# Designing a minibinder for a TfoX C-terminal domain-containing protein

The target was a TfoX C-terminal domain-containing protein from Gammaproteobacteria.

Target sequence: MSNDLLLLKNLGKTSVLWLHAVGIRTVDELRNRGSAGAYMAVCARGFRTSKVLLYALEGALLNIHWNELTPQHKQALLAQARALAQEHEIAHKLR

Starting binder sequence: MSERARRLLQIADDFGEELAPARRILLGSPEAVDELYEAFRAAGPNEFEEDERVIEDFIARKLAQ

Predicted starting complex, target first:
């Protein structure tokens, strides 16, 4: 069983390089960080991407194409990403 | 509007404002809907950046006409 990110659906060389840049190198590490967490880390590094990356990461973990996510699932993922962004801002201000 | 057109519009909208021209093209031409659908079929299941490129290339072709 491969732990190689390039073997996951939806992801390619560019998105895998973005994941490497934020410290995610394996499928297990992506699963541990979660799709919303990984997406927010990539965005925080300043890589220009879209909400499709968030859907692609979730689909990769579920072994489905990103556009097979239901509208409800996509909305839940966006809400998770927004909540993580807010937590980061609050934690940063308290330091 | 057809089911195919609705799905293609949602795909373009998910990628964001840079692909907004696709909306006008798809709403204005059933032939363009079929063209983009066939482009996705020919590309096959791919990484999401290739999906974005399929739409970008489609927009460029239609705007060149």
């Amino acid at each position: 069983m491969s732990n190689d990110l390039l073997l996951l659906k939806n992801l390619g060389k560019t998105s895998v390089l973005w994941l490497h840049a934020v410290g995610i190198r394996t499928v297990d590490e992506l699963r541990n960080r979660g799709s919303a967490g990984a997406y927010m880390a990539v965005c925080a590094r300043g890589f220009r991407t879209s909400k499709v990356l968030l859907y692609a990461l979730e689909g990769a973990l579920l072994n489905i194409h990103w556009n097979e996510l239901t509208p409800q699932h996509k909305q839940a993922l966006l809400a998770q990403a927004r909540a993580l962004a807010q937590e980061h801002e609050i934690a940063h201000k308290l330091r | 509007m057809s089911e195919r057109a609705r799905r293609l519009l949602q795909i373009a909208d998910d990628f964001g404002e840079e692909l907004a021209p696709a909306r006008r093209i798809l709403l204005g031409s059933p032939e363009a809907v079929d063209e983009l659908y066939e482009a996705f079929r020919a590309a096959g299941p791919n990484e999401f950046e290739e999906d974005e490129r399929v739409i970008e290339d489609f927009i460029a072709r239609k705007l060149a006409q």

All structures and outcomes here are computed predictions, and none has been checked by experiment.

## Helix 1 against the target's W66 and K74

The predicted effect of the binder swap F15Y on binding was detrimental. F15, in helix 1, packed against target V52 and W66, and tyrosine kept both partners. Elsewhere, binder D14 lost its packing on W66, while polar contacts appeared with target H65 and R48. These mixed changes did not clearly explain the loss, though the added hydroxyl may have suited a nonpolar patch poorly.

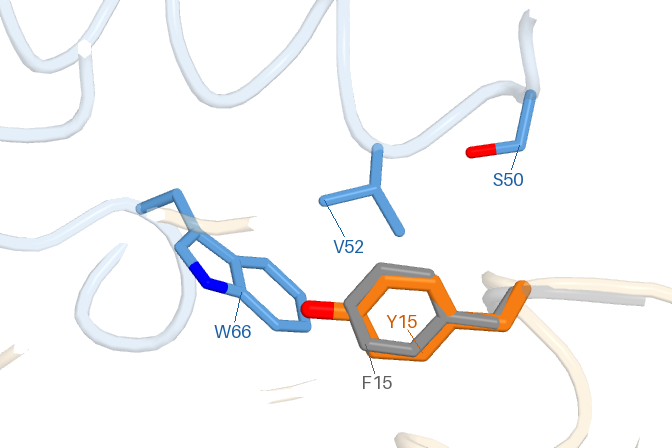
F15Y, with the old side chain in gray, the new one in orange, and target S50, V52 and W66 in blue. In every panel, a dashed line is a polar contact in that particular model; the text counts only contacts that most of the models share.

Introduced into the working design, still the starting sequence, D14G produced a large loss in predicted binding. D14, also in helix 1, had rested against target Y55 and W66 and formed a salt bridge with K74. Glycine has no side chain for either job and tends to weaken helices, which may be why no reliable complex emerged.

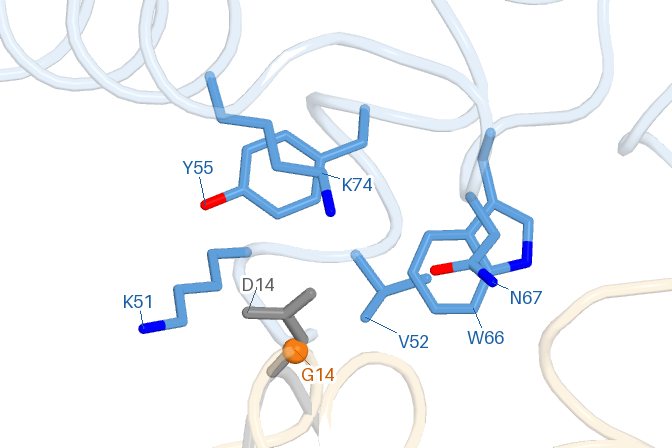
D14G, shown with target Y55, W66 and K74.

The D14W variant was expected to bind far less tightly than the working design. It could not be placed on the target with confidence. A large ring was apparently no substitute for a small acid paired with target K74, even with aromatic neighbors available.

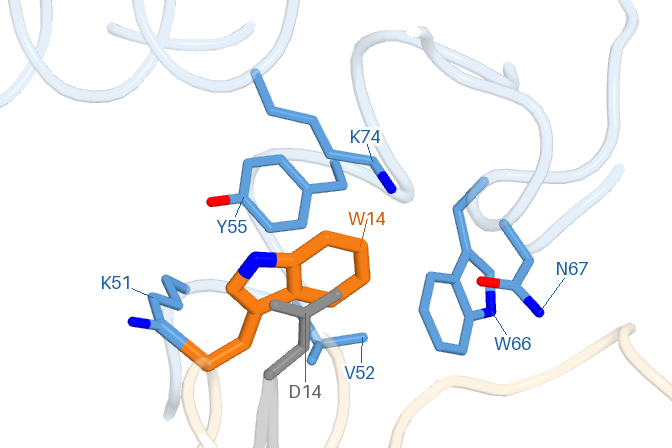
D14W, shown with target Y55, W66 and K74.

The computed effect of D14Y was strongly detrimental, again leaving the binding mode uncertain. Tyrosine can hydrogen bond, but like glycine and tryptophan it lacks the negative charge, so the missing salt bridge was a plausible common cause.

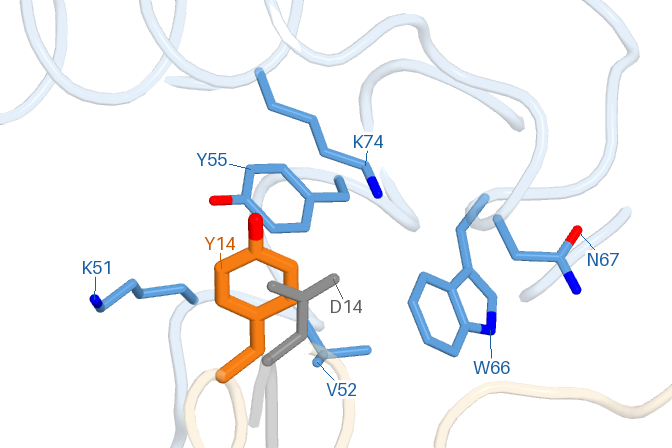
D14Y, shown with target Y55, W66 and K74.

Swapping in I11Q, one turn earlier in helix 1, produced a loss in modelled binding. Glutamine kept isoleucine's packing against target W66 and N67 and added a hydrogen bond to N67, while binder E18 lost its salt bridge to target R48. The new bond probably did not repay the cost of replacing a hydrophobic side chain beside a tryptophan.

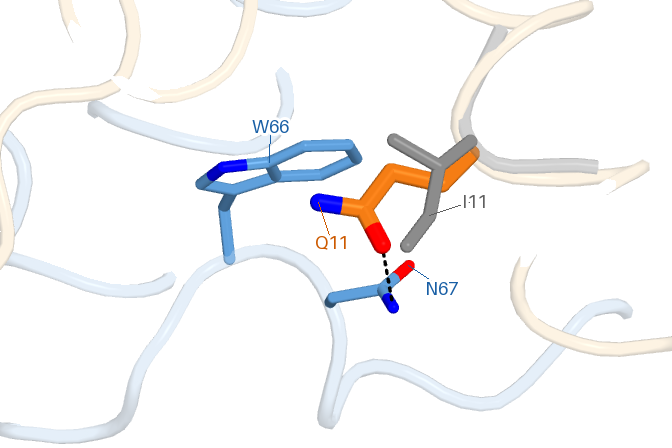
I11Q beside target W66 and N67.

## The target's loop residues H65 and R48

The D51E variant was predicted to bind about as well as the working design. D51, in binder helix 4, hydrogen bonded to target W66, and the longer glutamate reached both H65 and W66. Binder F48 meanwhile traded a contact with target S15 for one with W66. Either acid seemed acceptable here, and D51 stayed.

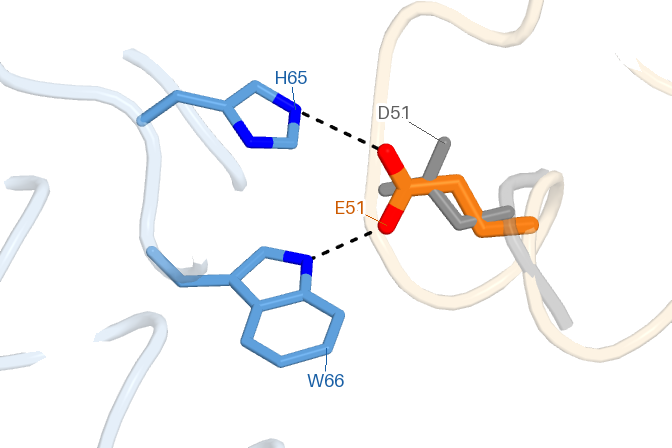
D51E beside target H65 and W66.

The effect of E18P on predicted binding was favorable. E18, in the loop after helix 1, had formed a salt bridge with target R48, whereas proline made no lasting contact with the target. Elsewhere, binder E49 gained a hydrogen bond to the backbone of target S15. Proline restricts backbone motion, so it may have steadied the loop and helped the rest of the interface settle. E18P was carried forward into the working design.

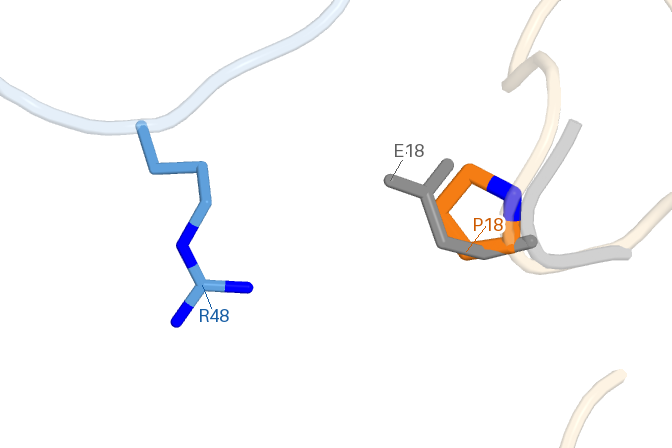
E18P, shown with target R48.

## The patch around the target's W66

Added to the new working design, F15K produced a large predicted loss in binding. Where phenylalanine had covered target V52 and W66, lysine gave no dependable arrangement of the two proteins. Putting a charge against that hydrophobic surface was probably costly.

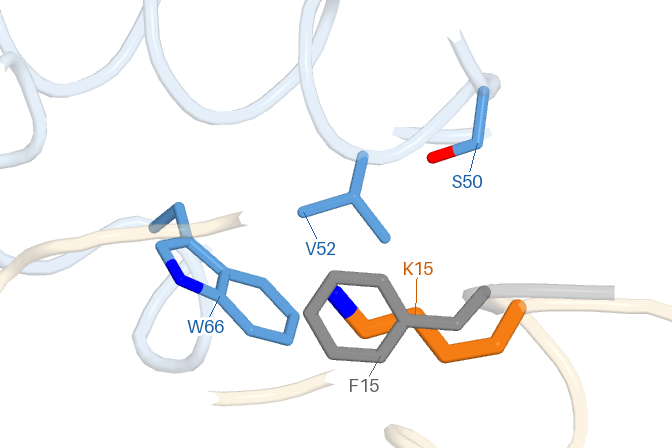
F15K, shown with target S50, V52 and W66.

The I11S variant was expected to bind much more weakly than the working design, and its position on the target was unresolved. Serine is small and polar, so it likely could not reproduce isoleucine's packing on target W66 and N67, which the longer glutamine had at least retained.

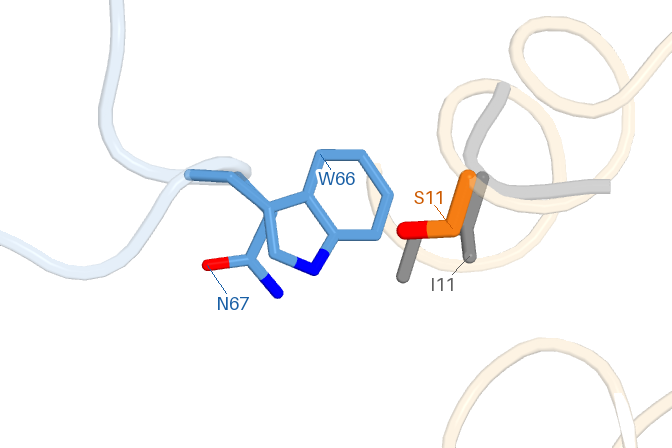
I11S, shown with target W66 and N67.

The modelled effect of D51I was severely detrimental. In the working design, D51 now hydrogen bonded to both target H65 and W66. An isoleucine side chain cannot make such bonds, a likely reason that no convincing complex formed, whereas glutamate had been tolerated.

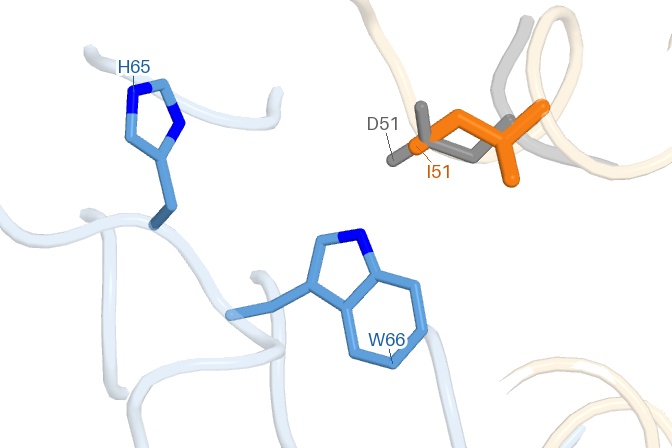
D51I, shown with target H65 and W66.

Introducing F15Q caused a steep drop in predicted binding, with no trustworthy placement of the binder. Glutamine is neutral, so charge alone could not account for the losses at this position. Target V52 and W66 seemed to prefer an aromatic ring, ideally without a polar group.

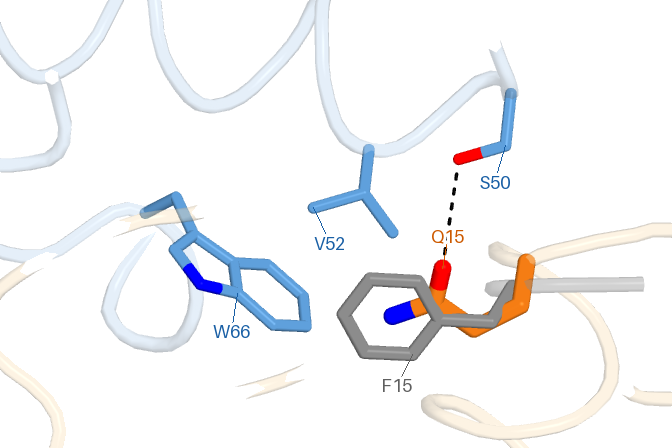
F15Q, shown with target S50, V52 and W66.

## Helix 4 and its preceding loop against the target's N10 to W18

The E49Y variant was predicted to bind far less tightly than the working design. E49, in helix 4, had hydrogen bonded to the backbone of target S15, while tyrosine only grazed T14. Binder E47 picked up bonds to the backbone of target K13, T14 and S15, but binder F48 lost its contact with S15 and D51 its bond to target H65. Target K13 to S15 begin a helix, where exposed backbone NH groups generally welcome an acid, which may explain the preference for glutamate.

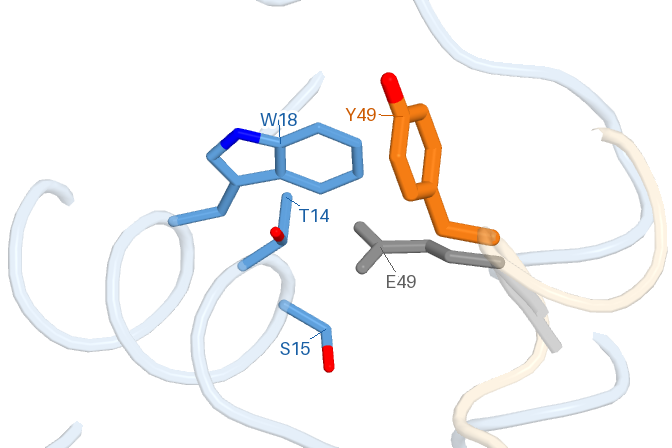
E49Y, shown with target T14, S15 and W18.

The computed effect of E49S on binding was detrimental. The bond to the target's S15 backbone disappeared, serine found no consistent partner, and binder F48 again lost its packing on S15. Serine can accept hydrogen bonds, but it is uncharged and was probably too short to reach.

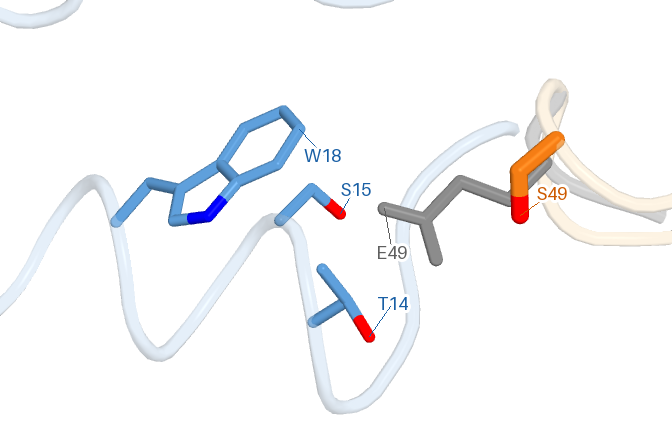
E49S, shown with target T14, S15 and W18.

Introduced into the working design, F48M produced a large gain in predicted binding. At this helix 4 position, methionine kept the backbone-to-backbone hydrogen bond with target N10 and the packing against V52, L53 and A56, while giving up S15. Binder P45 came to rest on target H65, and binder D14 lost its contact with target W66. The contacts alone did not explain so large a gain, but a flexible hydrophobic chain may have fitted this surface better than a rigid ring. F48M joined E18P in the working design.

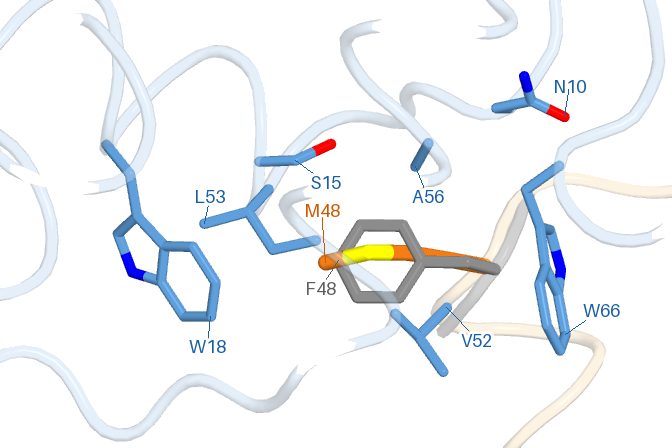
F48M, shown with target N10, S15, V52, L53 and A56.

The E49F variant was expected to bind less tightly than this updated design. By then E49 lay against target G12 and T14 and hydrogen bonded to S15, including its backbone. Phenylalanine instead packed against T14, S15 and W18, and binder E47 gained a contact with target N10. The new packing apparently did not make up for the lost hydrogen bonds.

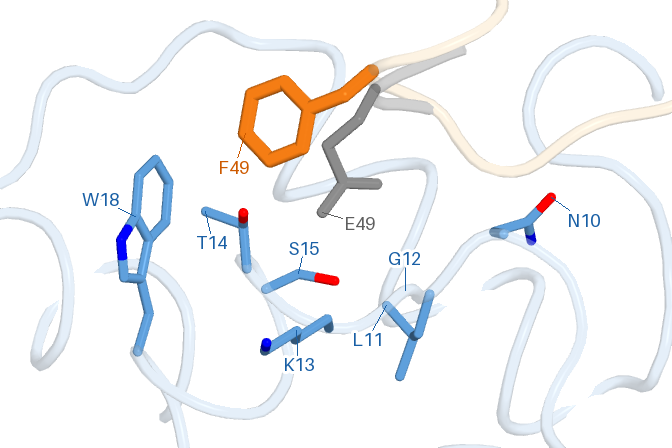
E49F, shown with target G12, T14, S15 and W18.

The predicted effect of E47L was strongly detrimental. E47, in the loop before helix 4, had lain against target L11 and G12, whereas leucine touched N10 instead. No hydrogen bond or salt bridge was lost, so the size of the drop was hard to explain. Glutamate's charge may have suited the nearby start of the target helix.

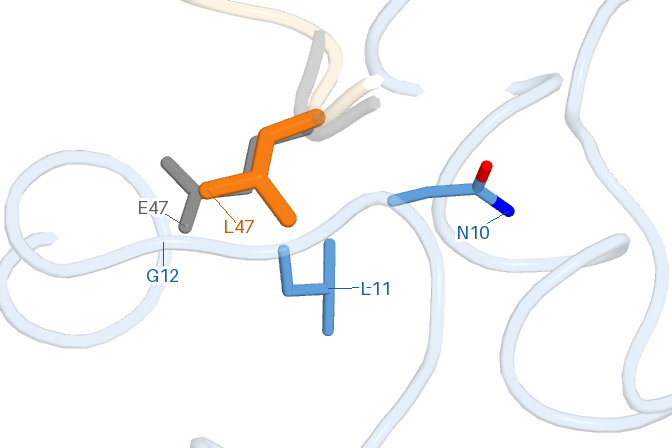
E47L, shown with target N10, L11 and G12.

## Helices 1 and 4 against the target's H65 to K74

Swapping I11L into the working design produced a large loss in computed binding. Leucine still touched target W66 but lost isoleucine's contact with N67. The two residues are equal in size and similarly hydrophobic, so the position of the side-chain branch probably mattered.

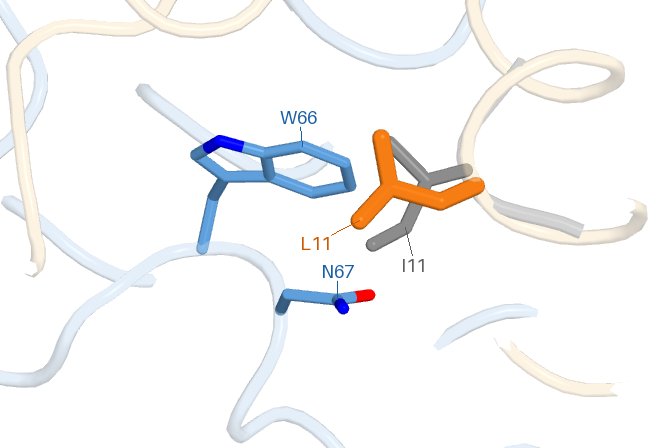
I11L, shown with target W66 and N67.

The D14H variant was predicted to bind much less tightly than the working design. D14 had still packed against target Y55 and paired with K74, and with histidine no reliable binding mode remained. Histidine cannot supply the negative charge, consistent with the other losses at this position.

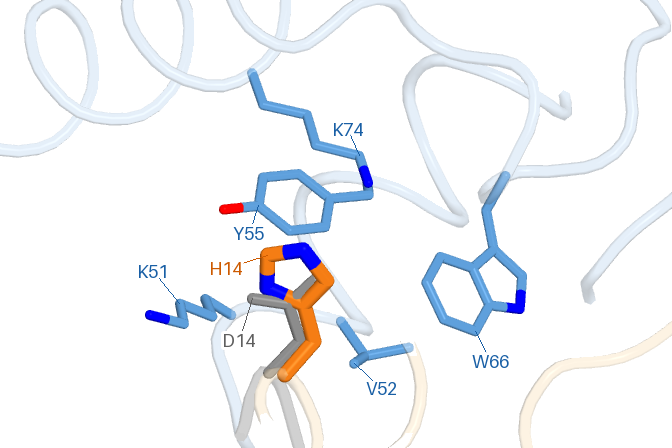
D14H, shown with target Y55, W66 and K74.

The modelled effect of D51M on binding was very unfavorable. Methionine leaned against target W66, but aspartate's hydrogen bonds to H65 and W66 were gone, as was a bond from the backbone of binder N46 to H65. As with isoleucine, a hydrophobic side chain seemed unable to stand in for a hydrogen-bonding acid.

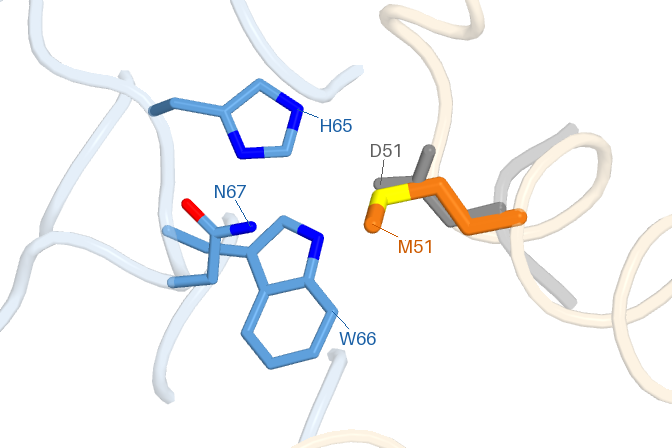
D51M, shown with target H65, W66 and N67.

## The whole interface

The best design carried E18P and F48M. It was predicted to bind far better than the starting sequence, and its interface was modelled with confidence.

Final binder sequence: MSERARRLLQIADDFGEPLAPARRILLGSPEAVDELYEAFRAAGPNEMEEDERVIEDFIARKLAQ

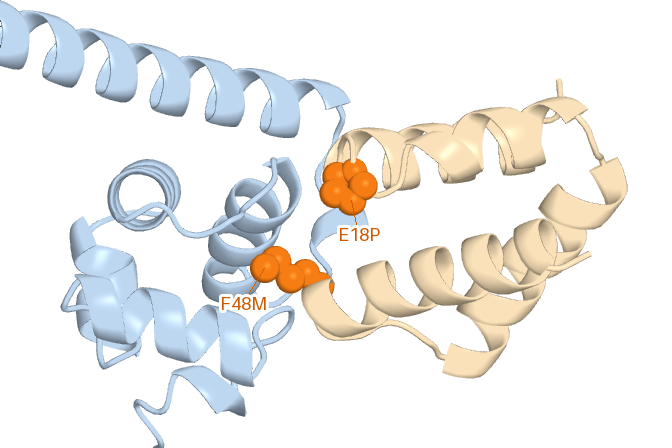
The final complex, with the target in pale blue, the binder in pale orange, and the side chains changed by E18P and F48M as orange spheres.

The predictions favored hydrophobic side chains of particular shapes at the center of the interface: binder M48 against target V52, L53 and A56, binder F15 against V52 and W66, and binder I11 against W66 and N67. Around them, they favored acids. Binder D14 paired with target K74, E47 lay against target L11 and G12, E49 hydrogen bonded to target S15, and aspartate or glutamate at binder position 51 bonded to target H65 and W66. At binder position 18, a loop proline was preferred to the glutamate that paired with target R48.

The swaps to avoid, by these predictions, were polar or charged replacements at 11 and 15, uncharged ones at 14, 47, 49 and 51, and even the seemingly conservative leucine at 11.